# Substitutions in a minibinder against a GatB/YqeY domain protein

Target, a GatB/YqeY domain-containing protein from Bacillota: MNLTERLNEDMKQAMKNKDKFRLSVIRMIRSSIKNLEIEQKRTLDDGEVLDILQREVKQRKDSLQEFTKAGRDDLAADVQAEVNIISEYLPEQMTEEEIKAVVQQTIQEVGASSKADMGKVMGALMPKVKGRADGRLVNQIVQQFLQ

Starting design, a 94-residue minibinder: MSLREEYAELFREFLRSRPTRRSFREHEAVRALLQEIAAMLAADSLRRFRRRARRAFRRLRRLRREVRDDPEFRAFAIRLRMLFRALGLDRYAR

A model of the two together, with the target as the first chain:
């Protein structure tokens, strides 16, 4: 069962369970997929769906910081709950420590020593972290190692 | 359910789940935005829905600038912006 099919089935289950919050989140994801499929004039594969899910998580994590800074922990909790639901469809996310370890290993594997090697490092690193880590954080960590 | 109806249900759920105090409803910029959203939800085609959504998004951008210091208005505007963006309804708005 691909991710789109799983999302469709979970939407039906949320409707049956009268789980309005989960239903709203799943419906938004499905609508984002449908919108891109119309624009691209084709169906999306699981890799493309994972990209949408990661974007939705990133947007919400950015909003968490805004709500926390504004002293609105109640709104931050709502957004965190949305992230938790979306994350059910993502592979297990890497911790910062796990990202650092993979980055260090990848730098050694490709023989990188400077920022000039950034493209080489990122190219080798992406298959290892796709869908499992925030690309911004990965890039930041790589820059720390390649001074 | 059609794509338009799915979009409309998401906006209706957002509005129902976010009680708007009288002070919010009486704010001029909020009233203008809610009126445009009401017009959007009344649209009878996806094309008209999207056209109205772009107008509503433009009003939302103005609201965010005008009320950025009030956390409750800011939270409302941020959440609504997230919904517009997730559905691609912010495209080509100026």
């Amino acid at each position: 069962m691909n991710l789109t099919e799983r999302l469709n089935e979970d939407m039906k289950q949320a409707m049956k369970n009268k789980d309005k919050f989960r239903l709203s989140v799943i419906r938004m994801i499905r609508s984002s997929i449908k919108n891109l499929e119309i624009e691209q004039k084709r169906t999306l594969d699981d890799g493309e769906v994972l990209d949408i899910l990661q974007r939705e998580v990133k947007q919400r994590k950015d909003s968490l910081q805004e709500f926390t800074k504004a002293g609105r922990d109640d709104l931050a909790a709502d957004v965190q709950a949305e992230v938790n639901i979306i994350s059910e469809y993502l592979p297990e996310q890497m911790t910062e420590e796990e990202i650092k370890a993979v980055v260090q290993q990848t730098i050694q594997e490709v023989g990188a020593s400077s920022k000039a090697d950034m493209g080489k490092v990122m190219g080798a690193l992406m298959p290892k972290v796709k869908g499992r880590a925030d690309g911004r954080l990965v890039n930041q960590i790589v820059q720390q190692f390649l001074q | 359910m059609s794509l338009r109806e799915e979009y409309a249900e998401l906006f209706r759920e957002f509005l129902r789940s976010r009680p708007t105090r009288r002070s919010f409803r009486e704010h001029e910029a909020v009233r203008a935005l809610l009126q445009e959203i009401a017009a959007m939800l009344a649209a009878d085609s996806l094309r008209r829905f999207r056209r109205r959504a772009r107008r509503a998004f433009r009003r939302l951008r103005r609201l965010r600038r005008e009320v950025r210091d009030d956390p409750e208005f800011r939270a409302f505007a941020i959440r609504l912006r997230m919904l517009f963006r997730a559905l691609g309804l912010d495209r080509y708005a100026r």

The site was almost entirely helical. One stretch of the target supplied Arg27, Met28, Ser31, Ser32, Lys34, Asn35, Ile38 and Glu39. Another supplied Glu56, Gln59, Arg60, Ser63, Glu66 and Phe67, with Leu75 and Glu82 nearby. The starting binder laid helix 1 against the first stretch, while helix 5 reached across both.

All structures and changes in binding described here came from computation, and none was measured. Each round made a substitution in the running best and was compared with it.

## Helix 5 and the loop after it

Round 1 made p.Ile78Arg, replacing a helix 5 side chain that rested against target Glu66 and Phe67. Predicted binding was essentially unchanged, and the starting design remained the running best. The arginine formed a salt bridge with target Glu66, hydrogen-bonded to Ser63 and packed against Asp62 and Ser63, but left Phe67. The polar gains may simply have balanced the lost hydrophobic contact.

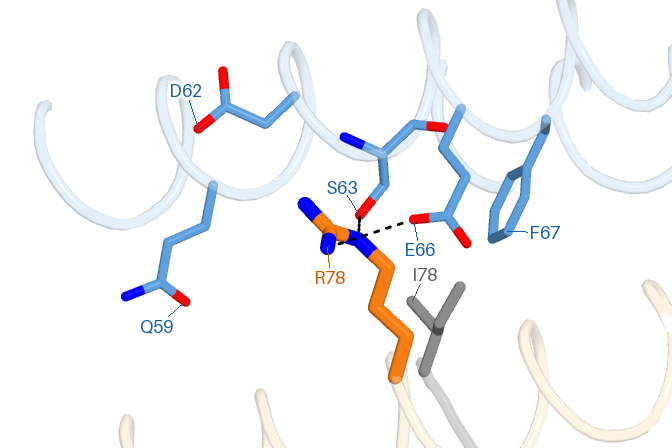
The p.Ile78Arg substitution near target Asp62, Ser63, Glu66 and Phe67, with the old side chain in gray, the new one in orange and target residues in blue. In every panel, a dashed line is a polar contact in that particular model; a bond that most other predictions lack is treated as absent in the text.

In round 2, p.Ala86Ser changed a helix 5 residue that touched target Met28 and shared a backbone hydrogen bond with Ser32. The modelled interaction got stronger, and this design became the running best. Serine kept both contacts and added hydrogen bonds to target Glu56 and Gln59. A hydroxyl takes little extra room, which probably let it reach these polar partners without disturbing the fit. Binder Met1 also gained a backbone hydrogen bond with target Lys34.

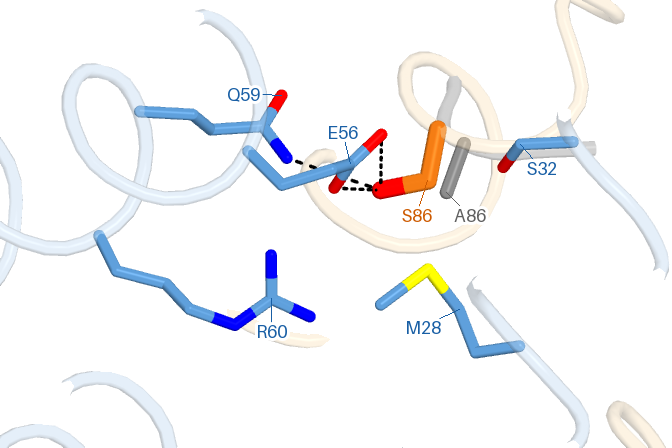
The p.Ala86Ser substitution with target Met28, Ser32, Glu56 and Gln59.

Round 3 tested p.Arg85Leu next door, where the arginine only grazed target Gln59. The substitution was predicted to weaken binding and was dropped. Leucine did pack against target Gln59, but binder Met82 lost its contact with that residue. Binder Arg91 also lost its salt bridge to target Glu39 and came near the like-charged Arg55. The cost seemed to lie in these rearrangements around the substitution.

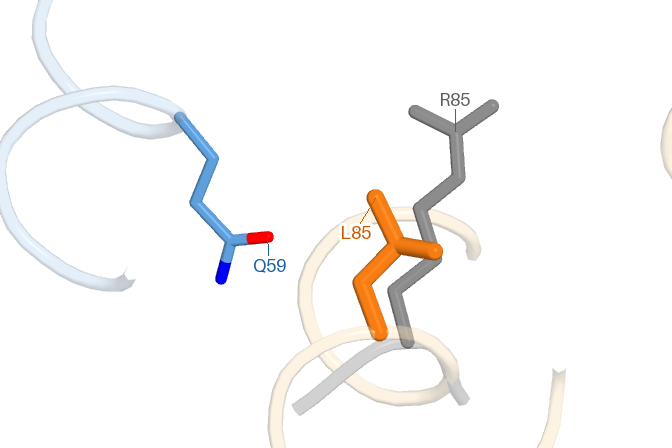
The p.Arg85Leu substitution beside target Gln59.

That loop arginine, paired with target Glu39, was replaced in round 4 by p.Arg91Gln. Binding was predicted to stay about level, so the running best stood. Glutamine found no steady partner, and binder Met1 lost its bond to target Lys34. The salt bridge was apparently worth little, as is common where water competes for the charges. Its loss alone was therefore unlikely to explain round 3.

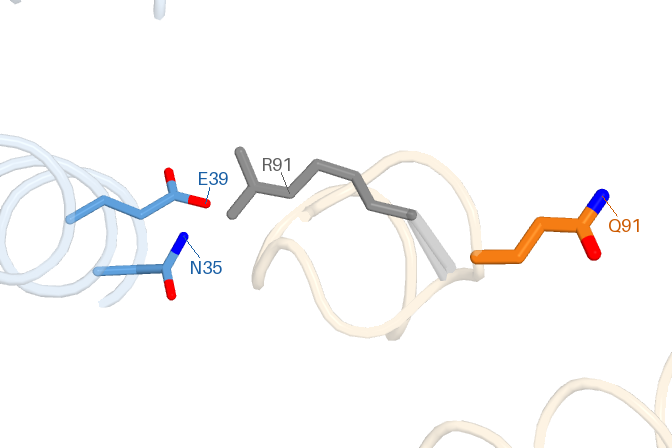
The p.Arg91Gln substitution with target Asn35 and Glu39.

## Helices 1 and 5 around target Met28 and Ser31

Round 5 introduced p.Glu6Pro in helix 1, where the glutamate hydrogen-bonded to target Ser31 and formed a salt bridge with Lys34. The modelled interaction got weaker, and glutamate was retained. Proline merely brushed target Ser31 and Asn35, while binder Met1 and Leu3 lost their contacts with target Lys34. New salt bridges from binder Arg64 and Arg81 to target Glu66 did not compensate. Proline could replace neither polar bond and, lacking a backbone NH, may also have distorted the helix.

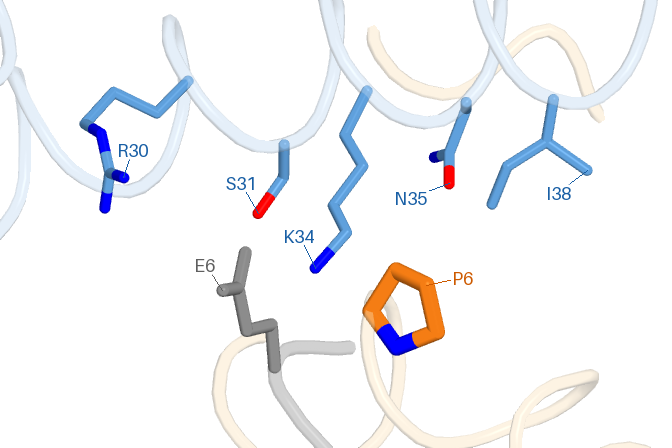
The p.Glu6Pro substitution with target Ser31, Lys34 and Asn35.

For round 6, p.Ser86His replaced the serine that contacted target Met28, Ser32, Glu56 and Gln59. Predicted binding fell sharply, and serine stayed. The complex could not be modelled with confidence, so there were no reliable new contacts to examine. Since alanine and serine had both fitted, the imidazole ring was plausibly too large for this spot between two target helices.

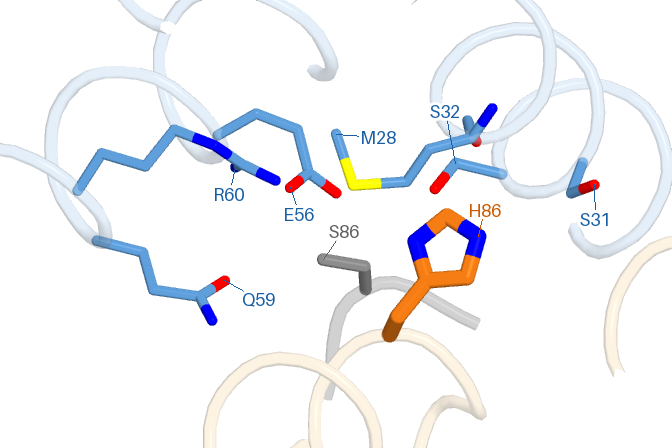
The p.Ser86His substitution among target Met28, Ser32, Glu56 and Gln59.

In round 7, p.Leu10His altered a helix 1 residue lying against target Arg27 and Met28. This was predicted to strengthen binding, and it joined Ser86 in the running best. Histidine preserved both contacts and also packed against target Ser31 and hydrogen-bonded to it. Elsewhere, binder Leu83 gained contact with target Met28, and binder Arg81 paired with target Glu66. A flat ring with polar nitrogens likely suited a patch that offered both nonpolar surface and a hydroxyl.

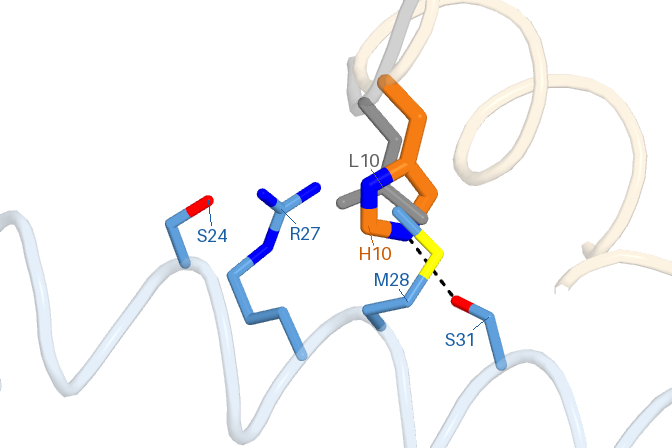
The p.Leu10His substitution with target Arg27, Met28 and Ser31.

## Along the face of helix 5

Round 8 made p.Arg81Lys, at the arginine now paired with target Glu66. The modelled interaction barely moved, and the substitution was not kept. Lysine made no lasting contact despite carrying the same charge, and binder Arg85 slipped off target Gln59. This salt bridge, too, appeared to be dispensable.

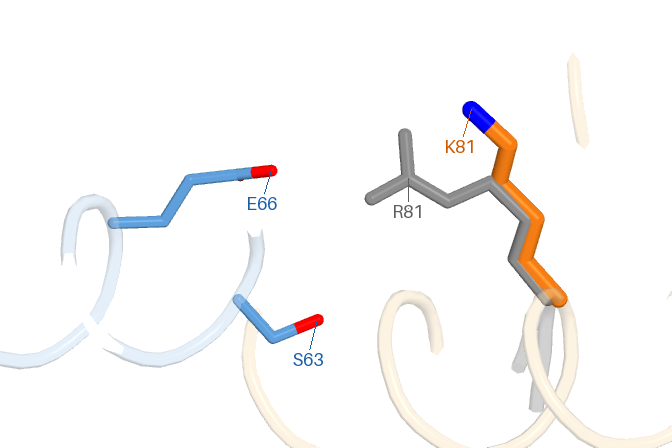
The p.Arg81Lys substitution near target Ser63 and Glu66.

Round 9 brought p.Arg79His, at a residue that lay against target Phe67 and formed a salt bridge with Glu82. The substitution was predicted to weaken binding greatly and was discarded. Histidine still touched target Phe67, but the salt bridge was gone. Shorter and mostly uncharged, it presumably could not serve both partners as arginine's long chain and charged tip had. Salt bridges at this site thus seemed to differ widely in value.

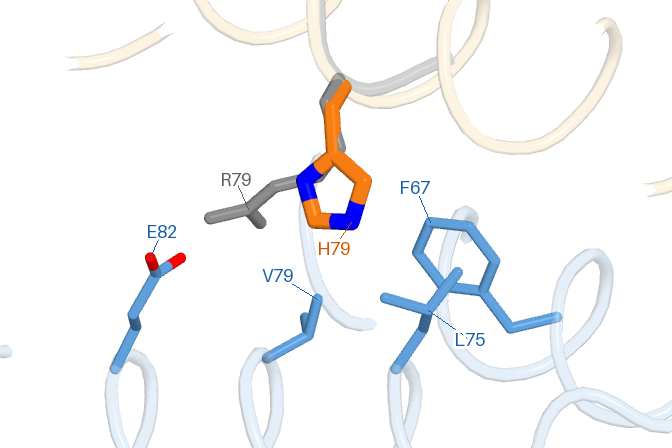
The p.Arg79His substitution with target Phe67, Leu75, Val79 and Glu82.

In round 10, p.Leu87Ile exchanged a leucine that touched target Met28 for its isomer. Weaker binding was predicted, so leucine remained. Isoleucine made a backbone hydrogen bond with target Asn35 but no longer packed against Met28, and binder Met82 lost its packing against target Gln59. Branching closer to the backbone probably gave the side chain the wrong shape to reach the target methionine.

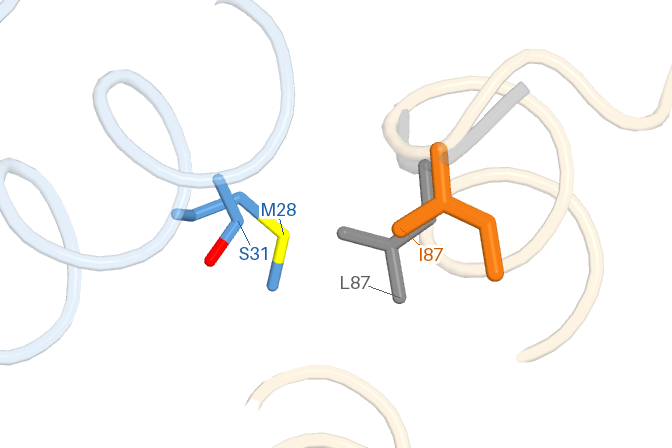
The p.Leu87Ile substitution with target Met28 and Ser31.

Round 11 tested p.Met82Tyr, where methionine lay along target Gln59 and Arg60 and shared a backbone hydrogen bond with Gln59. The modelled interaction weakened, and the running best was left alone. Tyrosine touched the same target residues but lost the backbone bond. Binder Ser86 also lost its hydrogen bond to target Gln59, and binder Arg81 its salt bridge. The rigid ring may have displaced the target glutamine, which flexible methionine had accommodated.

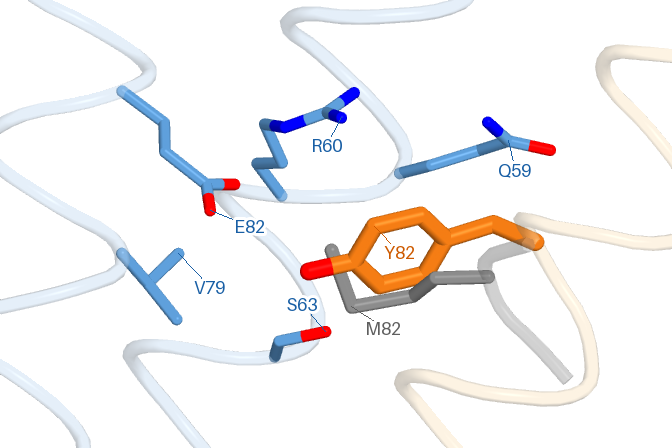
The p.Met82Tyr substitution with target Gln59, Arg60 and Ser63.

## Helix 4 and its neighbours at the interface

Round 12 applied p.Arg50Ala to a helix 4 arginine that hydrogen-bonded to target Asn35 and paired with Glu39. No real change in binding was predicted, and the substitution was not carried forward. Alanine had no steady contact with the target, and the bridge from binder Arg81 to target Glu66 lapsed. As in round 4, giving up a partner for target Glu39 seemed to cost little, although the two arginines were never removed together.

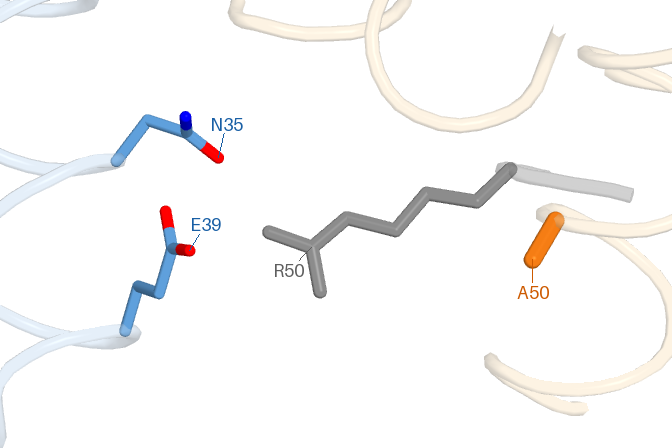
The p.Arg50Ala substitution with target Asn35 and Glu39.

In round 13, p.His10Ile replaced the helix 1 histidine that covered target Arg27, Met28 and Ser31. It was predicted to weaken binding, and histidine was kept. Isoleucine reached only target Arg27. Binder Glu9 gained contact with that arginine, but binder Glu13 lost its salt bridge to it, as did binder Arg81 with target Glu66. Both leucine and isoleucine had now trailed histidine, suggesting that the position benefited from engaging target Ser31.

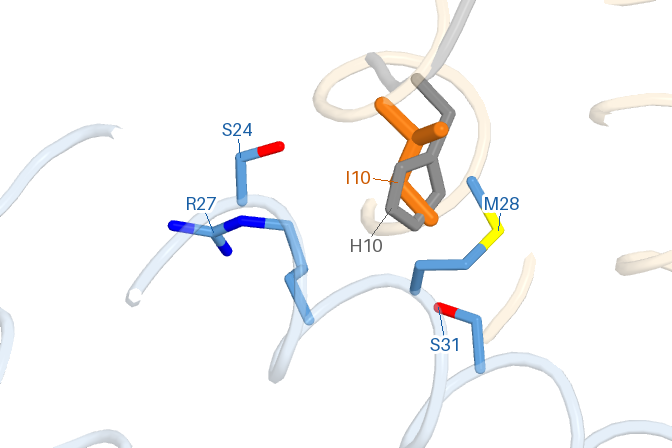
The p.His10Ile substitution with target Arg27, Met28 and Ser31.

Round 14 made p.Arg64Tyr in helix 4, at a residue in only glancing contact with target Glu66. The modelled interaction was about as strong as before, leaving the running best in place. Tyrosine hydrogen-bonded to target Glu66, and binder Arg91 gained a hydrogen bond to target Asn35. These additions probably did little more than replace bonds to water.

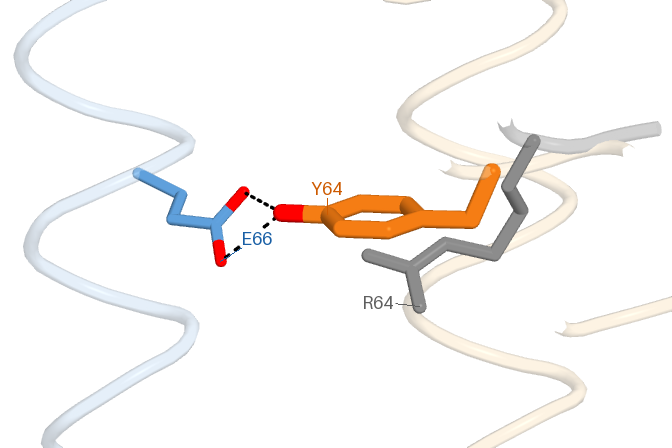
The p.Arg64Tyr substitution beside target Glu66.

## Helix 5, helix 1 and the loop at position 18

For round 15, p.Leu83Asn changed a helix 5 leucine packed against target Met28. A large loss of binding was predicted, and leucine was retained. Asparagine scarcely reached the target methionine. The likely cause was the exchange of hydrophobic contact for an amide poorly suited to nonpolar surroundings, perhaps with some cost to the binder's own packing.

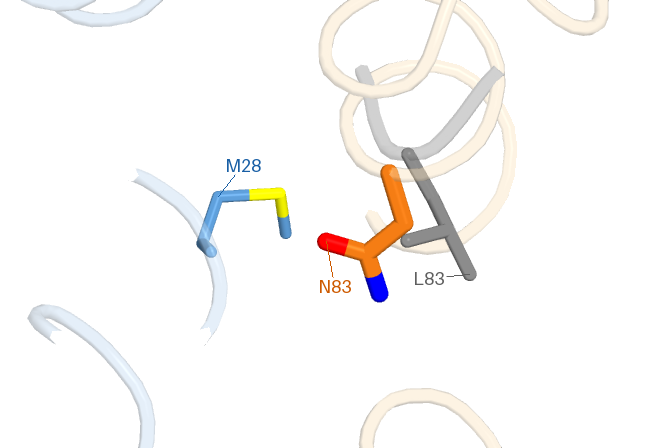
The p.Leu83Asn substitution beside target Met28.

Round 16 tested p.Arg18Tyr at a loop position that had no consistent contact with the target. Predicted binding held steady, and the substitution was set aside. Tyrosine just skimmed target Leu75, apparently too lightly for its ring to bury useful surface.

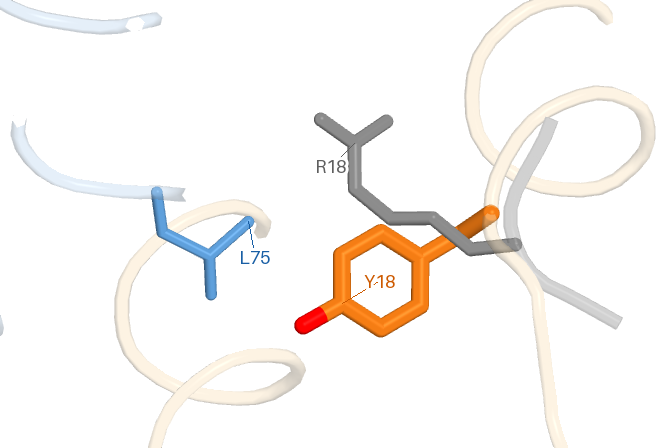
The p.Arg18Tyr substitution near target Leu75.

In round 17, p.Glu6Tyr replaced the helix 1 glutamate that hydrogen-bonded to target Ser31 and both packed against and paired with Lys34. The modelled interaction got much weaker, so glutamate stayed. Tyrosine still leaned on target Lys34 but made neither polar bond. Binder Met1 lost its bond to that lysine, and binder Glu13 its bridge to target Arg27. Since tyrosine does not break helices as proline does, the missing carboxylate was the simplest explanation common to both variants.

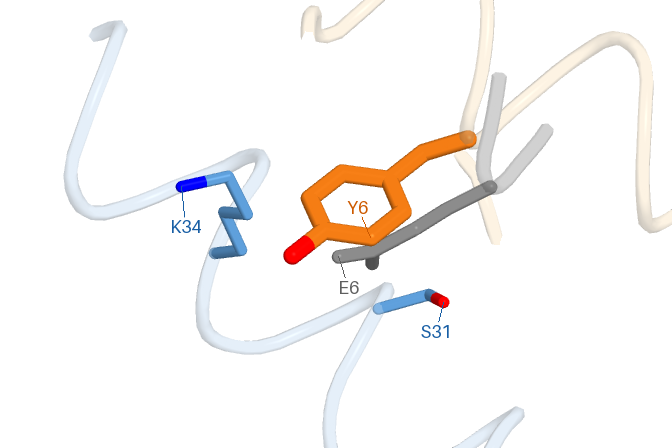
The p.Glu6Tyr substitution with target Ser31 and Lys34.

Round 18 made p.Tyr7Asn, at a helix 1 residue that packed against target Asn35 and hydrogen-bonded to it. Stronger binding was predicted, and the design became the running best. Asparagine kept the hydrogen bond without the packing. Binder Leu87 gained contact with target Ser31, while binder Met1 lost its bond to target Lys34. The smaller side chain may have let helix 5 settle closer, though the contacts did not clearly account for the gain.

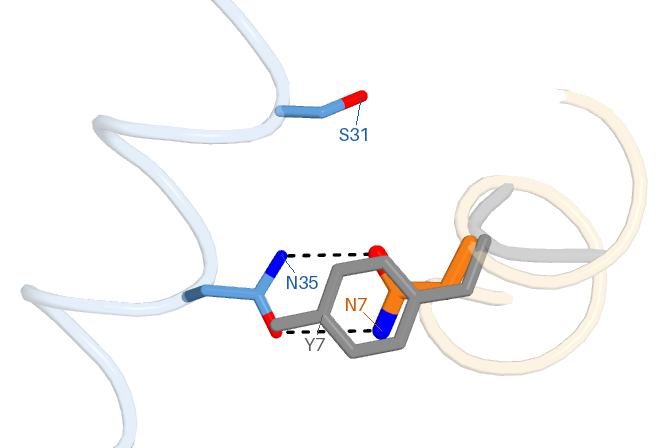
The p.Tyr7Asn substitution with target Ser31 and Asn35.

## What the target wants from a binder

The best design overall carried p.Tyr7Asn/p.Leu10His/p.Ala86Ser. It had a confidently modelled interface and was predicted to bind much more strongly than the starting design.

Final design: MSLREENAEHFREFLRSRPTRRSFREHEAVRALLQEIAAMLAADSLRRFRRRARRAFRRLRRLRREVRDDPEFRAFAIRLRMLFRSLGLDRYAR

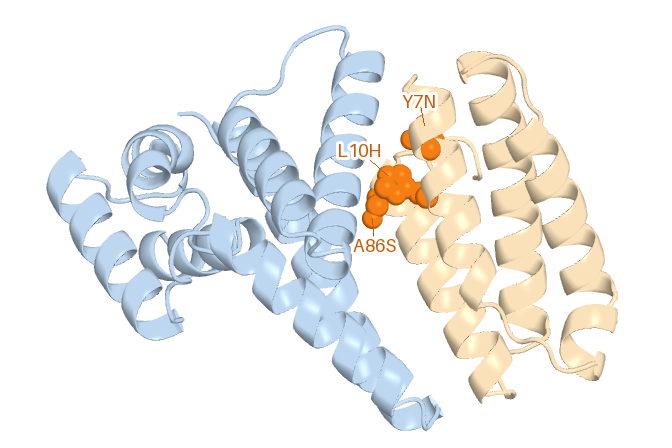
The whole final complex, with the target in pale blue, the binder in pale orange and the side chains that differ from the start as orange spheres.

On binder helix 1, the predictions favored polar side chains matched to their partners: glutamate at 6 for target Ser31 and Lys34, compact asparagine at 7 for Asn35, and histidine at 10 for Arg27, Met28 and Ser31. Binder Leu3 and Glu13 also contacted this stretch but were never varied.

On helix 5, they favored leucines at 83 and 87 against target Met28, and a small hydroxyl at 86 for target Glu56 and Gln59. Flexible methionine was preferred at 82, along target Gln59 and Arg60, and arginine over leucine at 85. Arginine at 79 was favored for spanning target Phe67 and Glu82, even though it ended up near the like-charged Arg60.

The predictions argued against rings at binder positions 82 and 86, an amide at 83, isoleucine at 10 or 87, and removing the charge at 6 or 79. The single substitutions at 18, 50, 64, 78, 81 and 91 made little predicted difference. Contacts with target Glu39 and Glu66 therefore appeared to matter less than a close, chemically matched fit around Met28, Ser31 and Gln59.